# Antibody variants against uroporphyrin-III methyltransferase

The binder, an antibody Fv, covers a surface of uroporphyrin-III methyltransferase made mostly of loops, with some helical segments. Charged side chains mingle there with aromatic and aliphatic ones. All structures here are modeled, so every effect on binding is a prediction, not a measurement.

Target sequence: MIIHCKRAYEAASAGDGQRFLVDRLWPRGVSREQLQAQWLKDVAPSTELRQWFDHRAERWDAFRQRYQQELAAHPQLLAPLRDALDAGPVTLVYGARDTEHNQAVALREYLLSHPRRTP

Starting design: VH: EVQLVQSGAEVKKPGSSVKVSCKASGGNFLDYTNSWVRQAPGQGLEWMGAIVPFAGVINYAQKFQGRVTITADESTSTAYMELSSLRSEDTAVYYCARKELGRAYFDYWGQGTLVTVSS VL: NFMLTQPHSVSESPGKTVTISCTRSSGSITDADVQWYQQRPGSAPTTVIYENSYRASGVPDRFSGSIDSSSNSASLTISGLKTEDEADYYCQSYDSDVASEVFGGGTKLTVL

Here is the predicted structure of the unmutated complex.
């Protein structure tokens, strides 16, 4: 599985594959035409979790665990991502400034450690 | 503590241009969108455009496309708005306002700059 | 491109409750977050509500925000109205199609 994480402000490239925005808030300054990503608003962390995290790196370990619990509780929400991964590379698009401590990184970890099982 | 300090009031003739500055103190200049919002006497708030200095992205409201130029100088933490071909209808208070990337609301506003266009 | 429509003015007595509406003209009110700003004469706006219903720091809990998808609108509700609440109120949202901020026309609140 090839899963990239890219900021919404970075240019798309040919190797991105299918692009999915995994934010609850649309990245400011980027139009739908410019972003060229499917918005998976409901895959993003809950509003309460996002606001609690508030981009505080010291909360990163707790944030990762709590977000992955949210993902595990609603596996059906990942279907578009899992279907796209069966077809090729996927890029998780996010707006956060911190490229190491954001929800796209945590989502990538989850998908890599929980691959789709055959039916 | 972040403060936005704008240039002083100006009186302009129709057909001329005005350039308003907005200097930020405190905070990281690259962590914010920088918007310009005007308010004609007795009227509502009107968004004119914004610059995202981190990404070099500039967006203008359609009404002002072709007359407004928004720029930023990271080295001085200053954003600029220039409005050309001034008319009496452009008489307004011009605010700069900042929205931290990843946030939904404008968390800092300048004091406003009155621009009066009179013949 | 969408517009946000607010009543031009509302008035109510101290101690009462007022609701200011903000109706979105096209697309769904749920497509983007809604903010509310308070503006007193001669001053820049200040945030009272962000992301539909969250109060900004220092804003009393008598201020509340909500959205109603059936009427395609947002509302700012102020209970226990005080004379200091007299101000102009603006709703604001974001148009991701054209990467633009959108303000409502504003509502003048008079406390009689």
């Amino acid at each position: 599985m090839i899963i990239h994480c890219k900021r919404a402000y970075e240019a798309a490239s040919a190797g991105d594959g299918q692009r999915f925005l995994v934010d609850r808030l649309w990245p400011r300054g980027v139009s739908r035409e410019q972003l060229q990503a499917q918005w998976l608003k409901d895959v993003a962390p809950s509003t309460e979790l996002r606001q609690w995290f508030d981009h505080r790196a010291e909360r990163w370990d707790a944030f990762r665990q709590r977000y992955q619990q949210e993902l595990a509780a609603h596996p059906q929400l990942l279907a578009p991502l899992r279907d796209a991964l069966d077809a090729g590379p996927v890029t998780l698009v996010y707006g956060a400034r911190d490229t190491e401590h954001n929800q796209a990184v945590a989502l990538r970890e989850y998908l890599l450690s929980h691959p789709r099982r055959t039916p | 503590e972040v403060q936005l300090v704008q240039s002083g009031a100006e009186v302009k003739k129709p057909g001329s241009s005005v350039k308003v500055s907005c200097k930020a103190s405190g905070g990281n200049f690259l962590d914010y969108t920088n918007s310009w919002v005007r308010q004609a006497p007795g009227q509502g708030l009107e968004w004119m455009g914004a610059i995202v200095p981190f990404a070099g992205v500039i967006n203008y409201a359609q009404k002002f496309q072709g007359r407004v130029t928004i720029t930023a100088d990271e080295s001085t933490s200053t954003a600029y708005m220039e409005l050309s071909s001034l008319r009496s209808e452009d008489t307004a208070v011009y605010y700069c306002a900042r929205k931290e990337l990843g946030r939904a609301y404008f968390d800092y506003w300048g004091q406003g700059t009155l621009v009066t266009v009179s013949s | 491109n969408f517009m946000l429509t607010q009543p031009h003015s509302v008035s109510e007595s101290p101690g009462k409750t007022v609701t200011i509406s903000c109706t979105r003209s096209s697309g769904s009110i749920t497509d983007a977050d809604v903010q509310w700003y308070q503006q007193r004469p001669g001053s820049a706006p200040t945030t009272v509500i962000y992301e539909n219903s969250y109060r900004a720091s220092g804003v009393p809990d008598r201020f509340s925000g909500s959205i109603d998808s059936s009427s395609n609108s947002a509302s700012l509700t102020i209970s226990g109205l005080k004379t200091e609440d007299e101000a102009d109120y603006y709703c604001q949202s974001y148009d991701s199609d054209v990467a633009s901020e959108v303000f409502g026309g504003g509502t003048k609140l008079t406390v009689l």

The prefixes H: and L: mark the binder's heavy and light chains, and residues without a prefix belong to the target. Numbering is sequential along each chain.

## L:Y54→W

What does a larger aromatic ring do in CDR-L2?

Result: The variant ranks about level with the starting design and is not kept. L:Y54 rests against T47 on a target helix. Tryptophan holds that contact and also reaches E48, with no evident benefit.

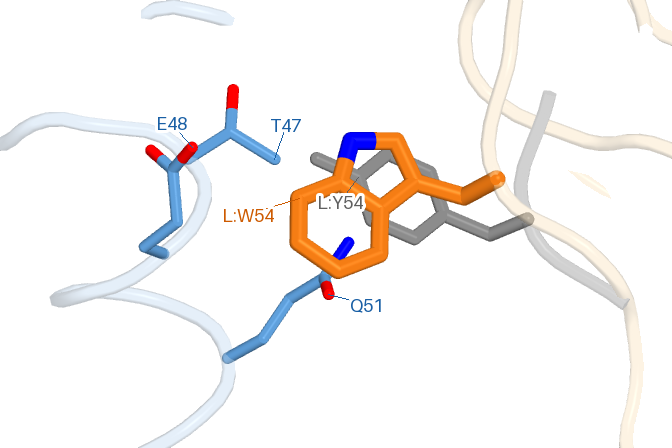
L:Y54→W beside T47, E48 and Q51, with the old side chain gray, the new one orange and target residues blue. Only one of the repeated predictions is pictured each time, with dashes for its possible hydrogen bonds; the text counts only contacts that most of the models share.

## L:A56→S

Does adding a hydroxyl farther along CDR-L2 matter?

Result: The edit is computed to be roughly neutral, so the starting design stays. Neither alanine nor serine makes a lasting contact with the target.

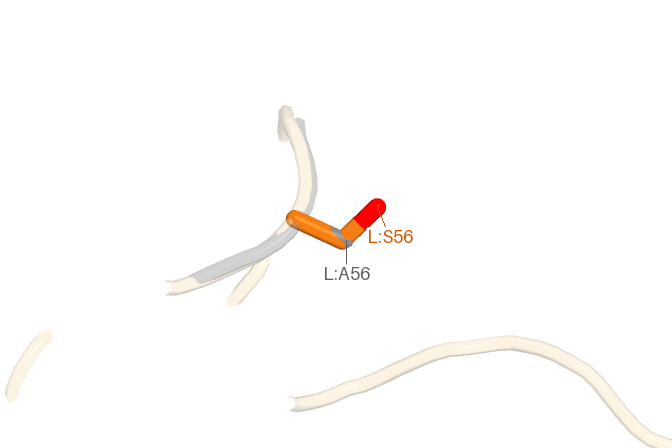
L:A56→S, with the old binder laid onto the new pose and no target residue near enough to draw.

## L:Y94→N

How does a small amide compare with tyrosine in CDR-L3?

Result: It ranks far lower and is dropped. L:Y94 lies against W26 and R28 and hydrogen-bonds to the G29 backbone, whereas asparagine retains only the R28 contact. The reduced hold on this loop probably outweighs new contacts from H:V52 and H:L101 to Y9.

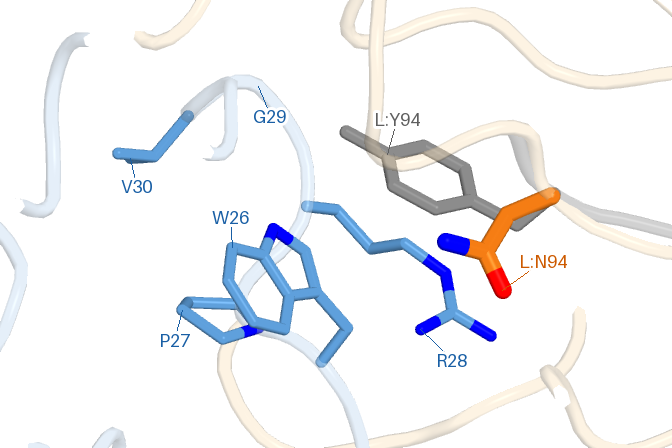
L:Y94→N beside target residues W26 through V30.

## L:E51→F + L:Y94→W

What happens when a CDR-L2 acid turns aromatic and the CDR-L3 ring grows?

Result: The pair is computed to be strongly unfavorable and is discarded. Originally, L:E51 touches L25 and forms a salt bridge with R50, while L:Y94 sits against W26 and R28. The variant cannot be placed reliably, so its contacts are unknown. Phenylalanine cannot pair with the charge of R50, a plausible cost that is not tested alone.

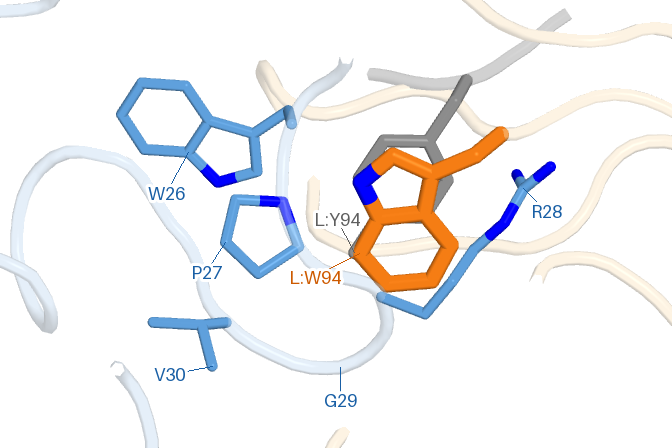
L:Y94→W, one of the two edits, near target residues W26 through V30.

## L:D33→Y

How does tyrosine fare in place of a CDR-L1 aspartate?

Result: This variant ranks far lower, and aspartate stays. L:D33 contacts L25 and makes a salt bridge with R28. No dependable pose emerges with tyrosine, but lost charge and added bulk may both suit this basic patch poorly.

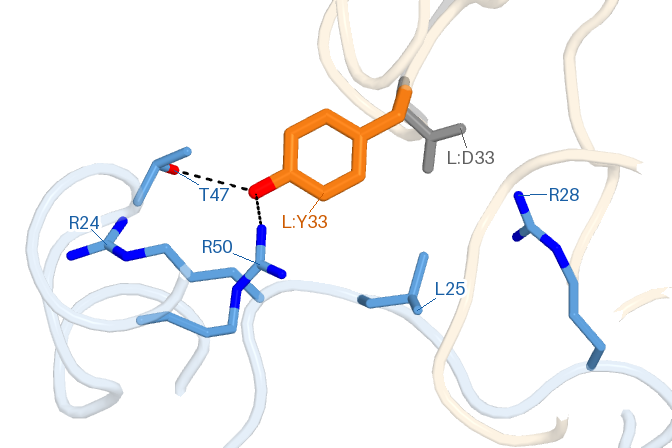
L:D33→Y with target residues R24, L25, R28, T47 and R50.

## L:D33→S + L:Y94→F

What follows from serine in CDR-L1 and a ring without its hydroxyl in CDR-L3?

Result: Together they are computed to be strongly unfavorable, and neither is kept. Serine gives up the L25 contact and reduces the R28 salt bridge to a hydrogen bond. Phenylalanine still meets W26 and R28 but cannot hydrogen-bond to G29. Either edit could be responsible, and gains elsewhere, including a salt bridge from H:E100 to R97, do not compensate.

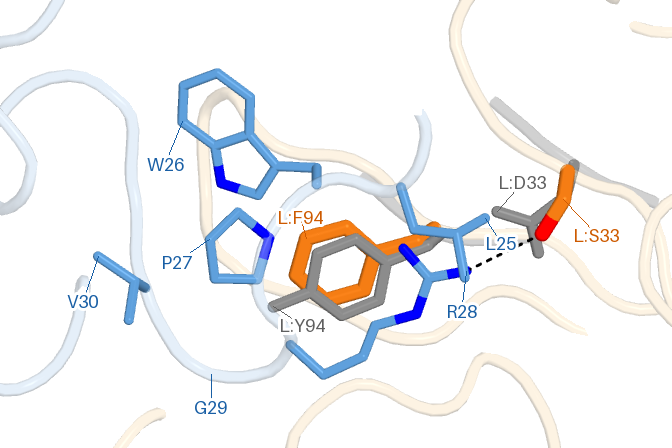
L:D33→S and L:Y94→F beside target residues L25 through V30.

## H:V52→Y + L:Y94→W

What do larger side chains in CDR-H2 and CDR-L3 do together?

Result: The ranking is essentially unchanged, and the starting design remains. H:V52 only grazes Y9, R28 and G29, while tyrosine settles against the latter two. Tryptophan preserves the W26 and R28 contacts without the G29 hydrogen bond, and L:A99 loses touch with G29. Tryptophan is therefore tolerated at L:94, at least in this pairing.

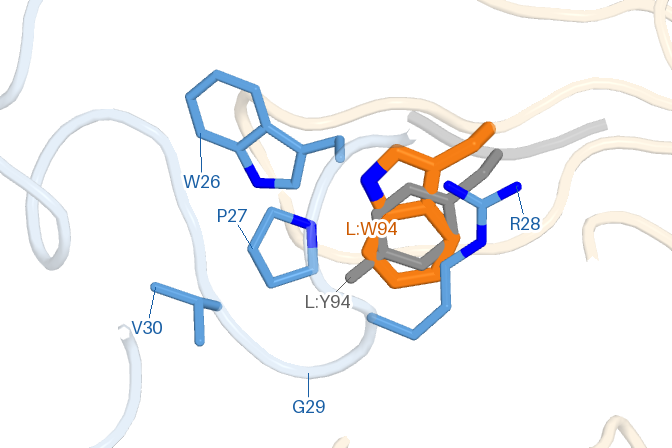
L:Y94→W alongside target residues W26 through V30.

## H:A104→Q + L:D31→I

How does a longer polar residue in CDR-H3 combine with a hydrophobic one in CDR-L1?

Result: The combination ranks lower and is set aside. Glutamine keeps alanine's L25 contact and adds a hydrogen bond to R28. L:D31 only brushes W39 and K41, while isoleucine hydrogen-bonds to K41 through its backbone. L:D33 gains a salt bridge with R24, but both it and L:E51 lose contact with L25. That disturbed packing may be the cost, though neither edit can be singled out.

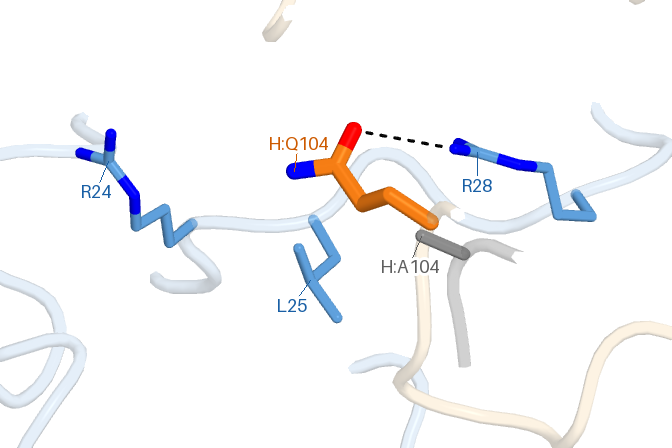
H:A104→Q with target residues R24, L25 and R28.

## H:K99→M

What is the effect of exchanging a CDR-H3 lysine for methionine?

Result: The edit is computed to be favorable and gives the best design so far. Lysine holds a positive charge close to the positive R28. Methionine, similarly long but neutral, lies against that arginine, probably replacing repulsion with useful packing. L:E101 also comes against R28, while L:D33 loses its L25 contact and gains a salt bridge with K41.

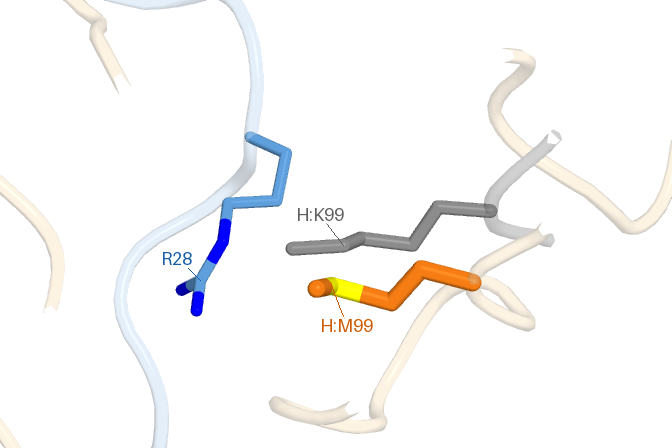
H:K99→M beside target residue R28.

## H:L101→I + L:S96→H

What comes of a leucine isomer in CDR-H3 and an imidazole ring in CDR-L3?

Result: This variant ranks higher than the best design so far, and both edits carry forward. At H:101, a backbone hydrogen bond to H55 gives way to packing against A96. Histidine preserves serine's W26 contact and hydrogen bonds with R32, and also reaches W39. L:D33 loses its K41 salt bridge. Either new packing contact could account for the gain.

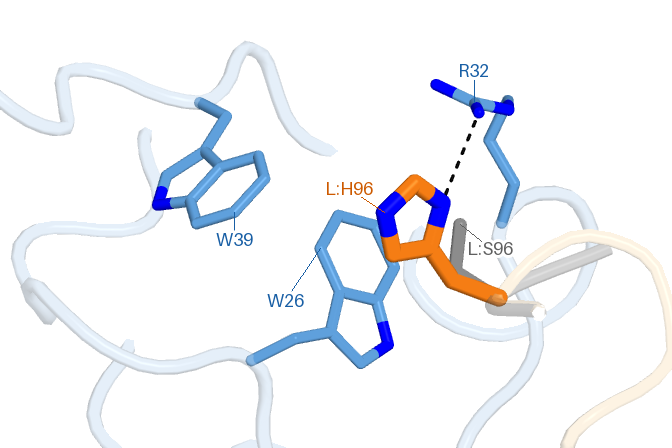
L:S96→H with target residues W26, R32 and W39.

## L:Y94→H + L:E101→L

How does CDR-L3 respond to a smaller ring and the removal of an acid?

Result: The pair is computed to be about neutral and is not adopted. Histidine stays against W26 and R28 but lacks tyrosine's bond to G29. Leucine scarcely reaches R28, where glutamate offers packing and a salt bridge. Backbone hydrogen bonds from H:I101 to H55 and H:G102 to R50 appear, along with contact between L:A99 and V30, and may offset those losses.

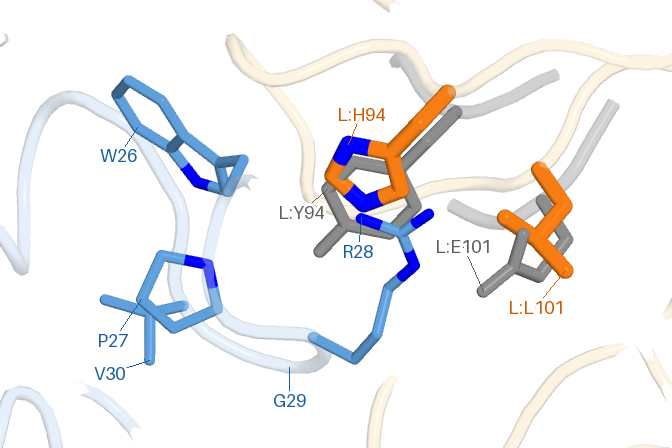
L:Y94→H and L:E101→L beside target residues W26 through V30.

## H:R103→E + L:H96→N

What does a charge reversal in CDR-H3 do alongside an amide in CDR-L3?

Result: The variant ranks higher and becomes the best design so far. H:R103 pairs with D54, whereas glutamate pairs with R50. Asparagine gives up W39 but maintains the W26 and R32 contacts. L:D33 regains L25 and K41, and framework residue L:Y50 hydrogen-bonds to Q51. The new charge pairing may seat the binder better, although the two edits are not separated.

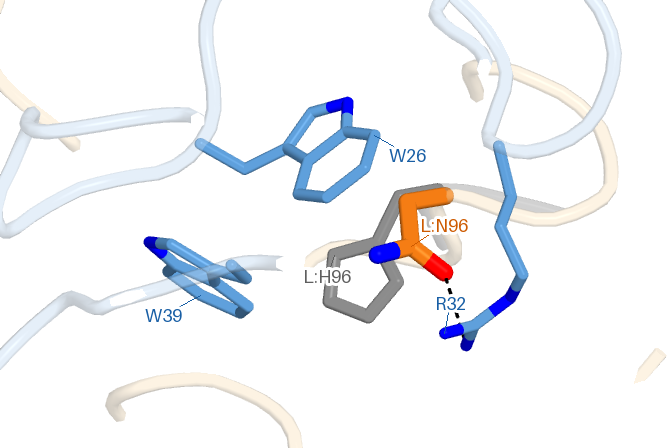
L:H96→N with target residues W26, R32 and W39.

## L:N96→D

Does a negative charge next to R32 make a difference?

Result: It ranks about the same, so asparagine stays. Aspartate keeps the W26 contact and the backbone-to-backbone bond with R32, and turns the other R32 hydrogen bond into a salt bridge. The cost of stripping water from the charge may cancel that attraction.

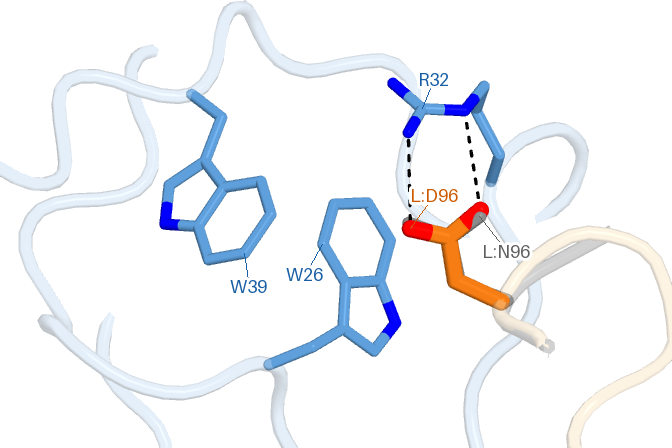
L:N96→D with target residues W26, R32 and W39.

## H:E100→K + L:N96→S

What happens when a CDR-H3 acid becomes basic and serine returns to CDR-L3?

Result: The computed effect is roughly neutral, and neither edit is retained. H:E100 sits near the like-charged D54, and lysine makes a salt bridge there. Serine matches asparagine's contacts with W26 and R32. The contacts do not explain why the better charge match brings no gain.

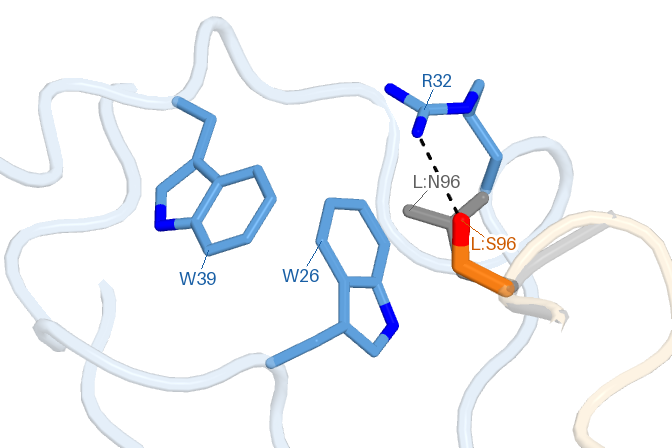
L:N96→S with target residues W26, R32 and W39.

## H:K99→M + H:L101→I + H:R103→E + L:S96→N

The best design overall carries these edits. It ranks far higher than the start, and its interface is predicted with confidence.

Final design: VH: EVQLVQSGAEVKKPGSSVKVSCKASGGNFLDYTNSWVRQAPGQGLEWMGAIVPFAGVINYAQKFQGRVTITADESTSTAYMELSSLRSEDTAVYYCARMEIGEAYFDYWGQGTLVTVSS VL: NFMLTQPHSVSESPGKTVTISCTRSSGSITDADVQWYQQRPGSAPTTVIYENSYRASGVPDRFSGSIDSSSNSASLTISGLKTEDEADYYCQSYDNDVASEVFGGGTKLTVL

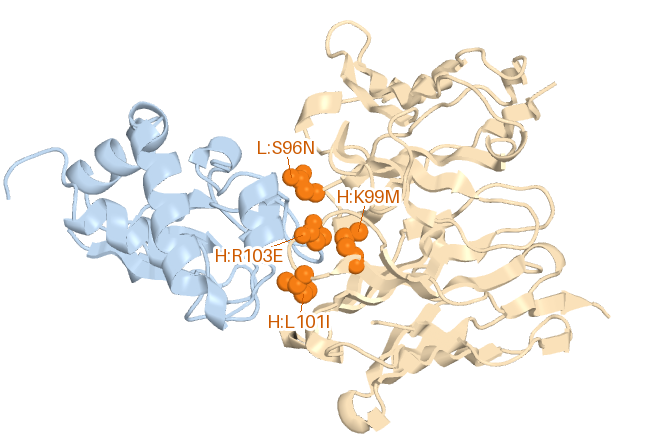
The final complex, with the target pale blue, the binder pale orange and side chains that differ from the start as orange spheres.

## What this target wants from a binder

The predictions favor acids facing the target's basic residues. In the final model, L:D33 pairs with R24 and K41, L:E51 with R24 and R50, and H:E103 with R50. Beside R28, they prefer neutral methionine to lysine at H:99.

They also favor an aromatic ring at L:94 against W26 and R28, with tyrosine retained and tryptophan or histidine tolerated in certain pairings. L:96 accepts several polar side chains, all sharing a backbone bond to R32. H:F54 against R7 and Y9, and H:D31 paired with R97, extend the interface but are untested.

The rankings argue against a small amide at L:94, variants that remove the acid at L:33 or L:51, and H:A104→Q combined with L:D31→I. An extra contact or salt bridge does not by itself ensure better predicted binding.